# Designing a Minibinder for a Bacteroidota DUF5655 Domain-Containing Protein

The target is a DUF5655 domain-containing protein from Bacteroidota.

Target sequence: MDYIAENPRIAHFFAGKSDITKSLFNHFIAEYYKIGHLHLVPTKTMIALATTGDDGPRIAWVSQLGKNFVHVVFPFRQLYPDNLCFTKMGQVPGSNQYNHHFRMYNPEDVNAEVKKFMKLAYKELG

Starting binder, 64 residues: QRIVNLSEEEKKRLREEYIELEKKYGADSEQVKAFSAYFGPDGRLKSDGLSADELEELYLMADA

The two are predicted to dock like this:
């Protein structure tokens, strides 16, 4: 499904982006919809994923649309250090929020480990 | 969306993140340009408060 076309409020983030990057975004969202329903919420600079509406809890952030990648951050409430899929994990200063960074270059990067964390974010943050 | 009023400690922390980001990536980087939009010419945040989304975006840009 073309979630960019279905969500015109986010279309401007994709101006000038490659078909590769658009396809990666659509694949990631399609995999997330297998877990549960999402709201794709445009913010000033990013796309927030929310579970209960535009004002609902943010379970993930599409923080960068690159030349040939999509960057996603999961704002977990604890560190999950035993993983292969996160390129970076860090605490937001003065908080119990731990940002876990996933960079997707291929559809196959959304593997069983990533899907586990996508489900965890939906359940724990949603 | 509700505005989160920032404490003086939080404002100081965000300014420190901005300084470190500029040092690391340079003033012309996309990360620094996006972050700098929240700061006035005196180096202070333009507002005493931010929406929850705006605050999250700032920390995501700093963490990039």

All structures, contacts and binding effects described here are computed by models, and none has been tested experimentally.

## 1. E54H/E57D

Could E54H/E57D boost the affinity of the binder for the target? The starting binder is the parent sequence here, and both residues lie in its helix 3. E54 has no lasting contact with the target. E57 hydrogen-bonds to the target's T43 and T45, reaches the backbone of K44 and T45, and rests against K44 and M46.

No, it likely reduces binding, and the parent sequence stays unchanged. The variant is modelled in a different pose: H54 now lies against the target's P93, while D57 lies against V92 and hydrogen-bonds to N99. The likely cost is E57's whole set of polar contacts around T43 to M46, which the new pose gives up.

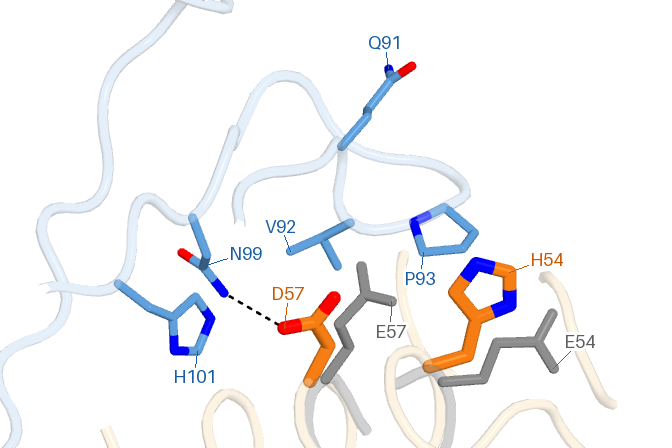
Close-up of E54H/E57D with the old binder laid onto the new pose: old side chains are gray, new ones orange, and the target's Q91, V92, P93, N99 and H101 blue. The close-ups each come from a single predicted structure, whose polar contacts are dashed; the text counts only contacts that most of the models share.

## 2. E54P/L60G

Consider E54P/L60G. Does it raise, lower, or preserve binding to the target? Both substitutions fall in helix 3. E54 touches nothing consistently, whereas L60 sits against the target's M46, W61 and V73.

It is predicted to lower it, and by a wide margin, so neither substitution is kept. The model offers no placement reliable enough to read new contacts from. A plausible reason is that proline and glycine both suit a helix poorly, and glycine also removes the greasy side chain at 60.

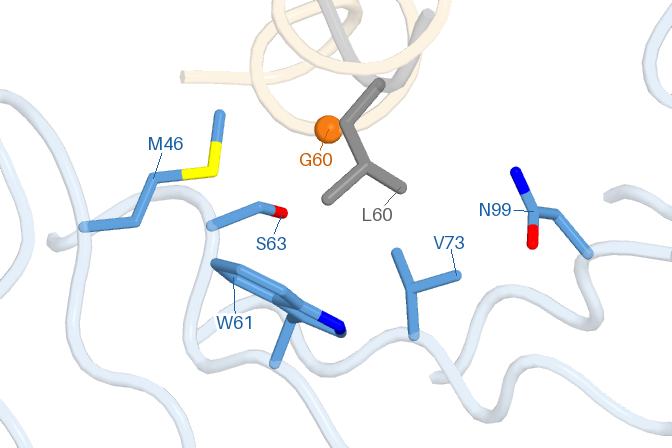
Close-up of L60G, the variant laid onto the earlier design's pose, with the target's M46, W61, S63, V73 and N99.

## 3. E56Q/M61L

In what direction, if any, would E56Q/M61L move binding to the target? Both residues are in helix 3. E56 lies against the target's W61 and hydrogen-bonds to Q97. M61 only grazes M46.

Upward, by prediction. The variant becomes the new parent sequence, carrying Q56 and L61 forward. Q56 keeps both of E56's contacts and adds a hydrogen bond to the target's N99, while L61 settles against M46. Nearby, E57 gains contact with T43 and L60 with N99. Perhaps a neutral amide suits the polar pair Q97 and N99 better than a charged acid does, though the two substitutions are not separated.

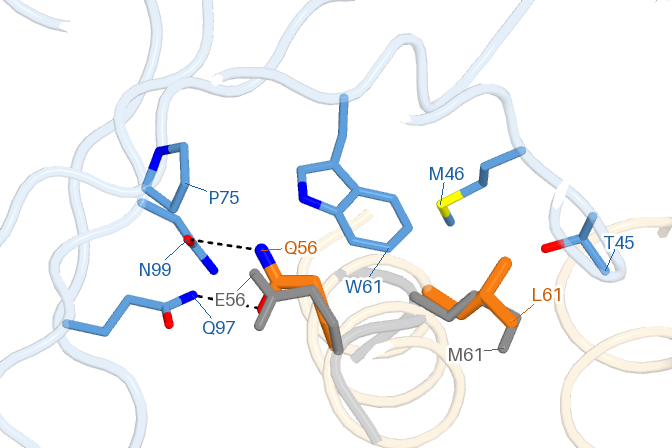
Close-up of E56Q/M61L with the target's T45, M46, W61, P75, Q97 and N99.

## 4. E57L/L60M

Tell me plainly whether E57L/L60M helps or harms the binder's binding. In helix 3, E57 hydrogen-bonds to the target's T43 and T45 and to the backbone of K44, T45 and M46, and also rests against T43, K44 and M46. L60 lies against M46, W61, V73 and N99.

It harms it, severely, according to the model, and the parent sequence stands. L57 makes only glancing contact with K44, T45 and M46. M60 keeps M46 and V73 and meets H101, but loses W61 and N99. Contacts from the binder's Y38, L61 and D63 disappear too. Leucine cannot replace glutamate's hydrogen bonds, which probably accounts for part of the loss.

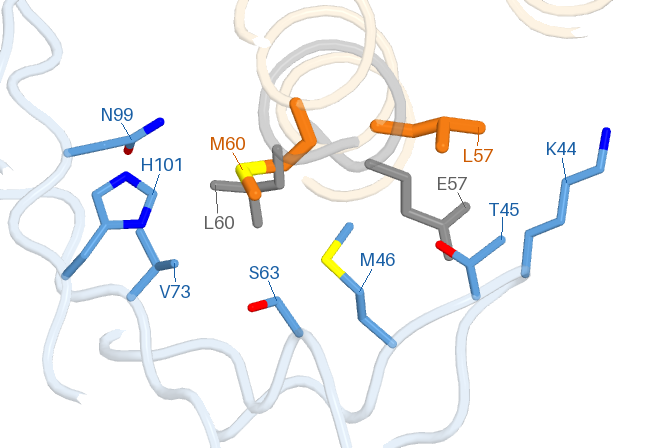
Close-up of E57L/L60M with the target's K44, T45, M46, S63, V73, N99 and H101.

## 5. Y38K/Q56L/L60W

Could Y38K/Q56L/L60W boost the affinity of the binder for the target? Y38, in helix 2, lies against the target's K44. In helix 3, Q56 touches W61 and hydrogen-bonds to Q97 and N99, and L60 covers M46, W61, V73 and N99.

No, it likely reduces binding greatly, and all three substitutions are dropped. The modelled pose is too uncertain to show what the new side chains touch. One likely problem is charge, since K38 would bring a second positive group towards the target's K44. The three changes cannot be ranked against one another.

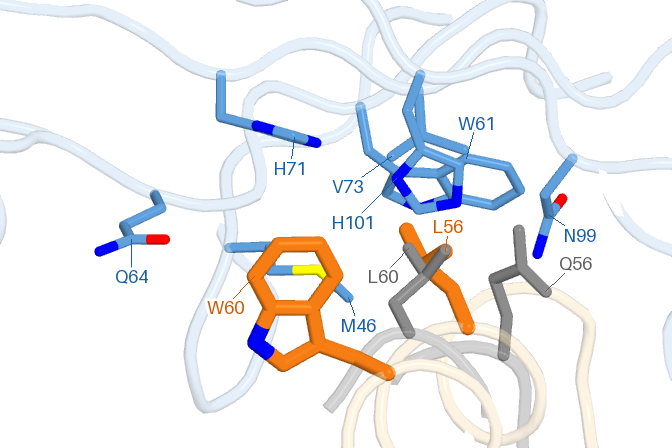
Close-up of Q56L/L60W with the target's M46, W61, Q64, H71, V73, N99 and H101.

## 6. D53S/A64L

Consider D53S/A64L. Does it raise, lower, or preserve binding to the target? D53, in helix 3, forms a salt bridge with the target's R58 and lies against T43 and W61. A64, in the loop at the binder's end, is only marginally in contact with K88.

It is predicted to preserve it, and with no gain the parent sequence is retained. S53 is left with slight contact to T43, R58 and W61, while the backbone of L64 hydrogen-bonds to N99 and H101. E57 gains W61 and L61 gains T45, but D63 lets go of H101 and L60 of N99. The lost salt bridge may be offset by the new contacts.

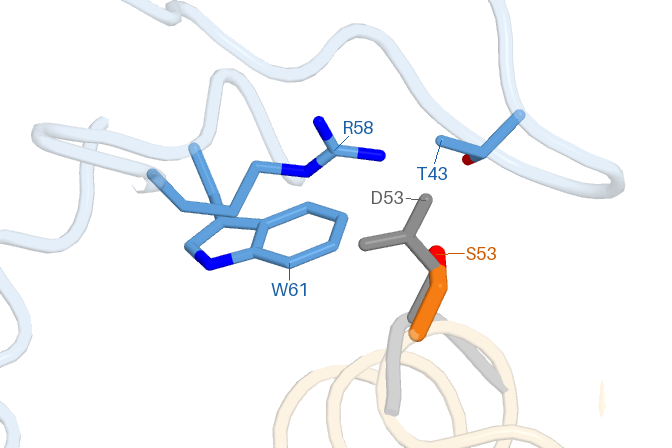
Close-up of D53S with the target's T43, R58 and W61.

## 7. R13L/D53E

In what direction, if any, would R13L/D53E move binding to the target? R13, in helix 1, rests against the target's P93. D53, in helix 3, touches T43 and W61 and forms a salt bridge with R58.

Downward, and far, in the model's estimate, so the parent sequence is kept. E53 reproduces every contact of D53, while L13 has no lasting contact. E57 also loses its contact with T43, and L60 with N99. Leucine's shorter reach may explain the gap at P93, but these small losses do not fully explain so large a drop.

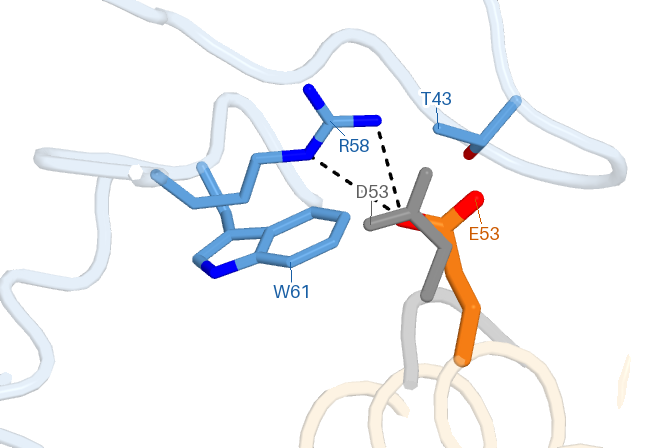
Close-up of D53E, from the variant with R13L, with the target's T43, R58 and W61.

## 8. Y38D/L60E

Tell me plainly whether Y38D/L60E helps or harms the binder's binding. Y38 in helix 2 leans on the target's K44. L60 in helix 3 sits against M46, W61, V73 and N99.

It is expected to harm it badly, and neither substitution goes forward. No trustworthy pose emerges, so the new contacts are unknown. The likeliest difficulty is E60, which would set a negative charge against the largely greasy surface of M46, W61 and V73.

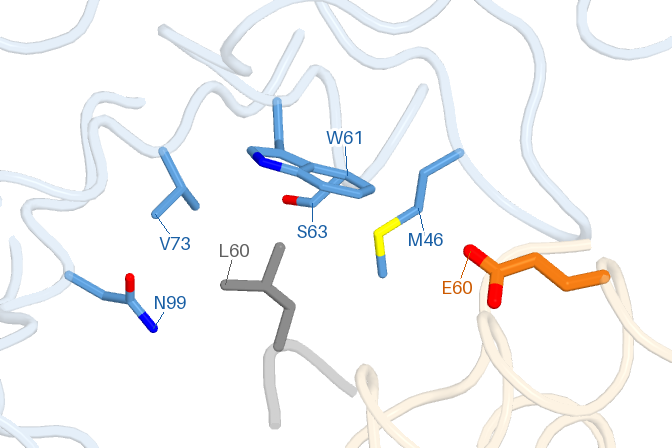
Close-up of L60E, the variant laid onto the earlier design's pose, with the target's M46, W61, S63, V73 and N99.

## 9. E57P/L60Q

Could E57P/L60Q boost the affinity of the binder for the target? E57 supplies hydrogen bonds to the target's T43 and T45 and to the backbone from K44 to M46. One helical turn along, L60 covers M46, W61, V73 and N99.

No, a large loss of binding is predicted, and the parent sequence carries on. Once more the model settles on no dependable pose. Proline lacks glutamate's polar side chain and tends to disrupt a helix, which is reason enough to expect trouble, although Q60 may contribute as well.

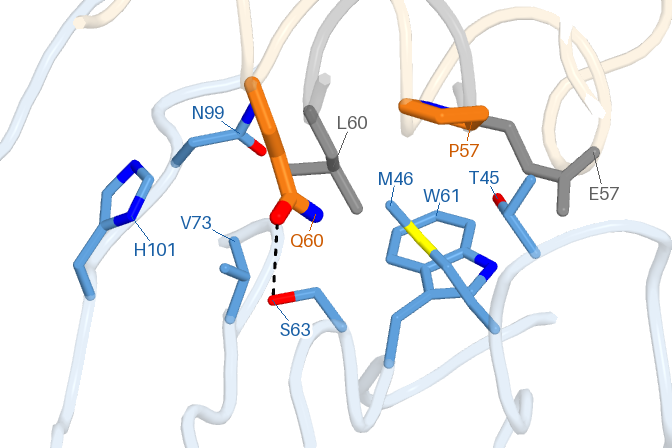
Close-up of E57P/L60Q with the target's T45, M46, W61, S63, V73, N99 and H101.

## 10. R13I/D53E

Consider R13I/D53E. Does it raise, lower, or preserve binding to the target? R13 in helix 1 rests against the target's P93, and D53 in helix 3 pairs with R58 while touching T43 and W61.

It is predicted to lower it substantially, so both original residues remain. E53 again keeps the salt bridge and both neighbours, and I13 reaches nothing steadily. L61 gains T45, but E57 loses T43 and L60 loses N99. As with R13L, the missing arginine is a reasonable suspect, yet D53E is present both times and the contacts leave the size of the drop unexplained.

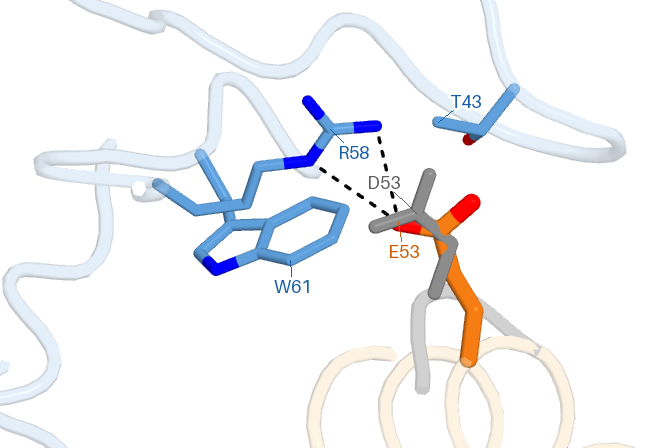
Close-up of D53E, from the variant with R13I, with the target's T43, R58 and W61.

## 11. A34L/E57H

In what direction, if any, would A34L/E57H move binding to the target? A34, in helix 2, lies against the target's T45. E57, in helix 3, hydrogen-bonds to T43, T45 and the backbone of K44, T45 and M46.

Steeply downward, by prediction, and the parent sequence is untouched. L34 merely brushes T45. H57 still rests against K44 and M46 but makes none of the hydrogen bonds. Y38, L61 and D63 also lose contacts with K44, M46 and H101 respectively. The missing hydrogen bonds at 57 probably matter, though the larger L34 may also disturb the fit.

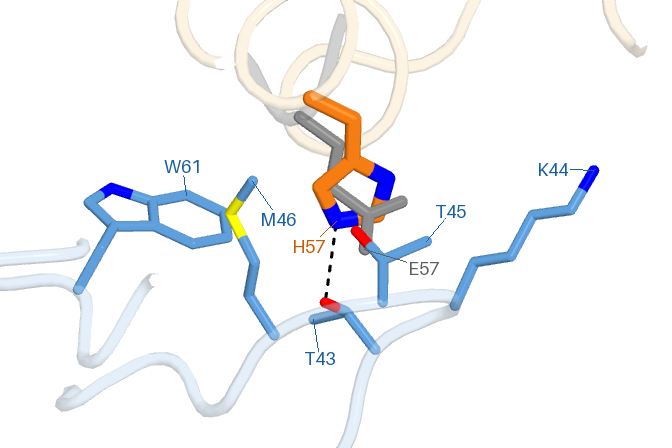
Close-up of E57H with the target's T43, K44, T45, M46 and W61.

## 12. D63Q/A64M

Tell me plainly whether D63Q/A64M helps or harms the binder's binding. D63, at the end of helix 3, forms a salt bridge and a backbone hydrogen bond with the target's K88, and its side chain hydrogen-bonds to H101. A64, in the loop that follows, has slight contact with K88.

It helps, the model predicts, and Q63 and M64 join the parent sequence. Q63 keeps the backbone bond to K88 and gives up the salt bridge. Its side chain now hydrogen-bonds to N99, H101 and the backbone of G90. M64 lies against the target's Q64. E57 loses its contact with T43. A neutral amide can probably serve this cluster of polar partners better than an acid, but M64 may share the credit.

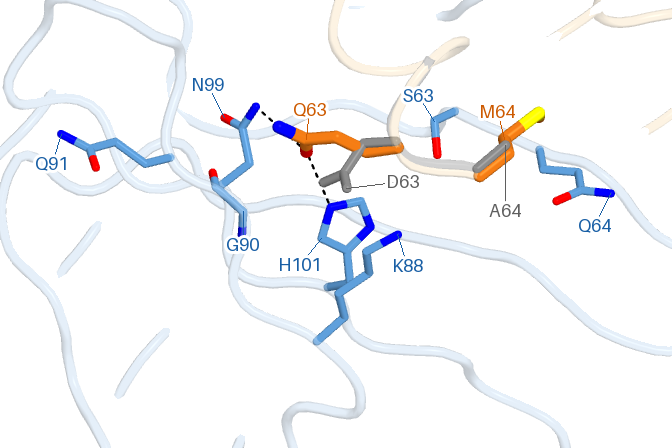
Close-up of D63Q/A64M with the target's S63, Q64, K88, G90, Q91, N99 and H101.

## 13. Q63M/M64H

Could Q63M/M64H boost the affinity of the binder for the target? Q63 hydrogen-bonds through its side chain to the target's N99, H101 and the backbone of G90, and through its own backbone to K88. M64 rests against the target's Q64.

No, it likely weakens binding severely, and the parent sequence keeps Q63 and M64. M63 retains the backbone bond to K88 and lies against that residue, but every side-chain hydrogen bond is gone. H64 has only slight contact with K88. Methionine's nonpolar side chain is a poor match for these polar partners, a likely contributor to the loss.

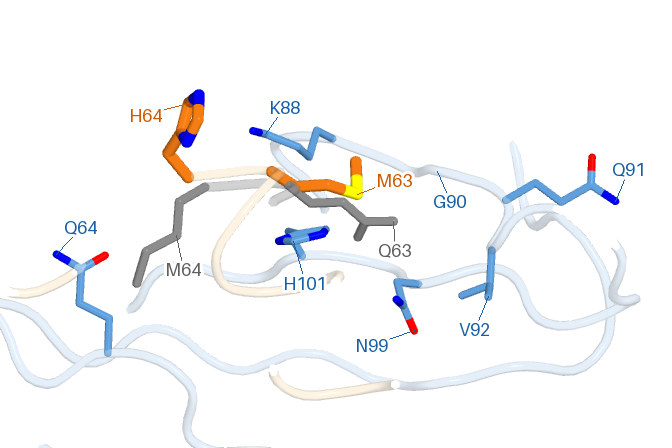
Close-up of Q63M/M64H with the target's Q64, K88, G90, Q91, V92, N99 and H101.

## 14. Y38H/E57L/Y59V

Consider Y38H/E57L/Y59V. Does it raise, lower, or preserve binding to the target? Y38 in helix 2 touches the target's K44. In helix 3, E57 hydrogen-bonds to T45 and its backbone and rests against K44, T45 and M46, while Y59 covers V92 and P93.

It is expected to lower it greatly, and none of the three is adopted. H38 loses its contact, L57 keeps only T45, and V59 keeps V92 but not P93. D53 and Q56 pick up new contacts, while L60 loses W61 and N99. A shared theme is lost reach or polarity, with no way to apportion the blame.

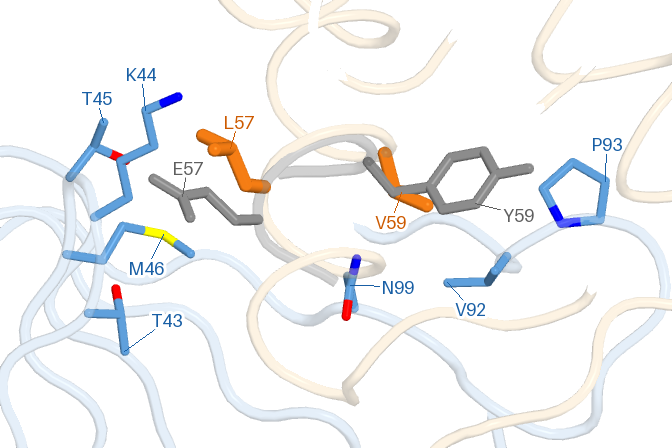
Close-up of E57L/Y59V with the target's T43, K44, T45, M46, V92, P93 and N99.

## 15. E57F/Q63A/M64A

In what direction, if any, would E57F/Q63A/M64A move binding to the target? E57 hydrogen-bonds to the target's T45 and its backbone. Q63 links to K88, G90, N99 and H101, and M64 lies against the target's Q64.

Sharply downward, by prediction, and the parent sequence persists. The pose shifts. F57 rests on T45 alone, A63 keeps just its backbone bond to K88, and A64 touches V92 and makes a backbone hydrogen bond to N99. Neither phenylalanine nor alanine can supply the lost side-chain hydrogen bonds, which probably hurts at both 57 and 63.

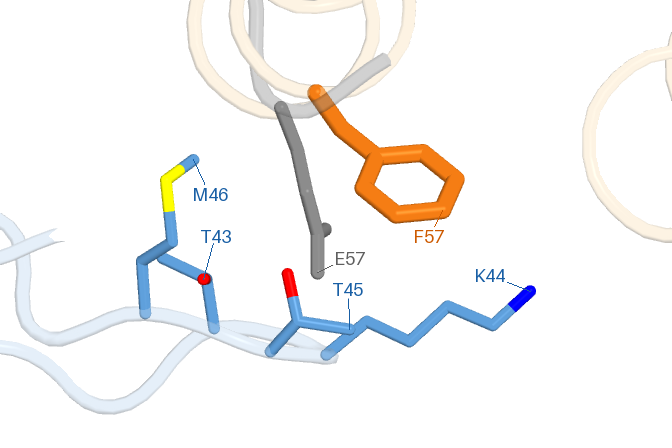
Close-up of E57F with the target's T43, K44, T45 and M46.

## 16. K24R/Y38F/L60I

Tell me plainly whether K24R/Y38F/L60I helps or harms the binder's binding. K24, in helix 1, has no lasting contact. Y38, in helix 2, lies against the target's K44, and L60, in helix 3, against M46, W61, V73 and N99.

It helps, by prediction, and all three substitutions enter the parent sequence. F38 touches both K44 and T45. I60 keeps M46, W61 and V73 without N99. R24 comes near K88, a like charge that looks unhelpful by itself. Elsewhere, E30 forms a salt bridge with K17, and Q63 adds the backbone of Q91. Both F38 and I60 preserve the greasy character of their positions, which may be why they are tolerated, but no single change earns the credit.

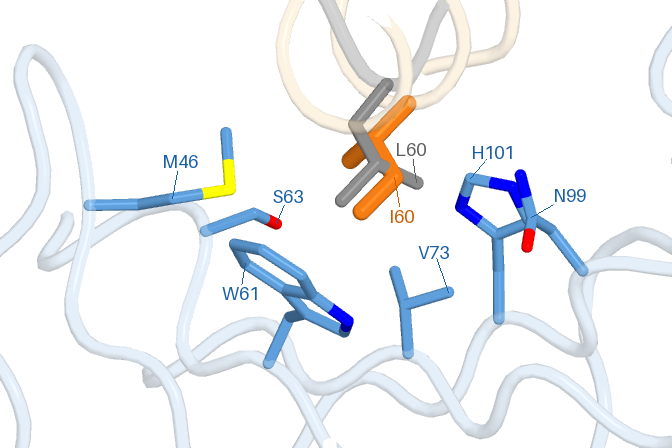
Close-up of L60I with the target's M46, W61, S63, V73, N99 and H101.

## 17. A34V/E57D/Y59F

Could A34V/E57D/Y59F boost the affinity of the binder for the target? A34 in helix 2 touches the target's T45. In helix 3, E57 hydrogen-bonds to T43, T45 and the backbone of K44 and T45, and Y59 covers V92 and P93.

No, binding is predicted to fall far, and the parent sequence stands. V34 still touches T45. D57 keeps most of the hydrogen bonds but loses K44, and F59 loses P93. Q56 also drops its bond to N99. Aspartate's shorter side chain may explain the weaker grip at 57, though the contacts only partly account for such a large effect.

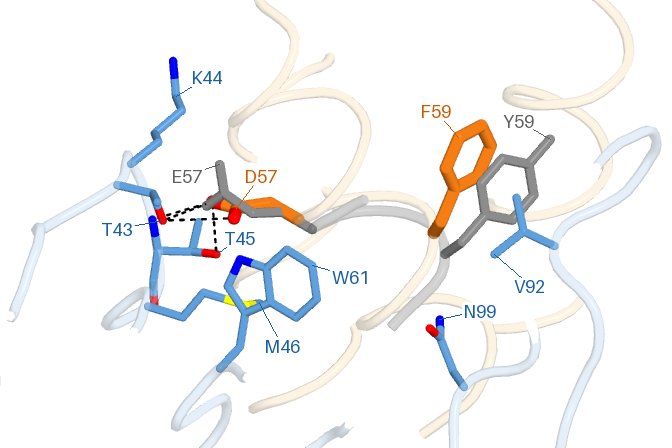
Close-up of E57D/Y59F with the target's T43, K44, T45, M46, W61, V92 and N99.

## The final sequence

The best design is the parent sequence left after variant 17. It carries K24R, Y38F, E56Q, L60I, M61L, D63Q and A64M, and is predicted to bind far better than the starting binder.

Final binder: QRIVNLSEEEKKRLREEYIELEKRYGADSEQVKAFSAFFGPDGRLKSDGLSADELQELYILAQM

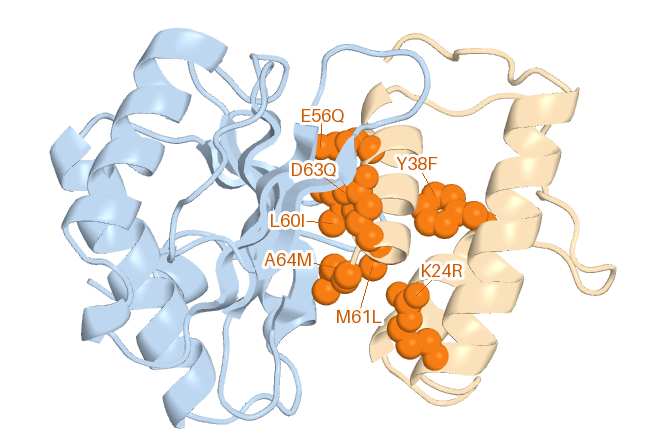
The whole final complex, with the target pale blue, the binder pale orange, and the side chains that differ from the start shown as orange spheres.

## What this target wants from a binder

The predictions favor a helix 3 that alternates polar and greasy contacts. Position 57 wants glutamate, to hydrogen-bond around the target's T43, K44 and T45: aspartate, leucine, proline, histidine and phenylalanine all appear in losing variants, though always with partners. Position 60 favors a mid-sized, branched greasy residue, leucine or isoleucine, against M46, W61 and V73. Glycine, methionine, tryptophan, glutamate and glutamine there all accompany large losses.

Glutamine looks well suited to 56, near Q97 and N99, and to 63, near G90, N99 and H101. Position 53 seems more forgiving, since serine leaves binding level when paired with A64L. An aromatic ring at 38 is favored beside K44 and T45, and the evidence, never isolated, leans towards keeping R13, A34 and Y59.

What to avoid is proline within helix 3, charge facing the greasy patch, and nonpolar side chains where the target offers hydrogen bonds.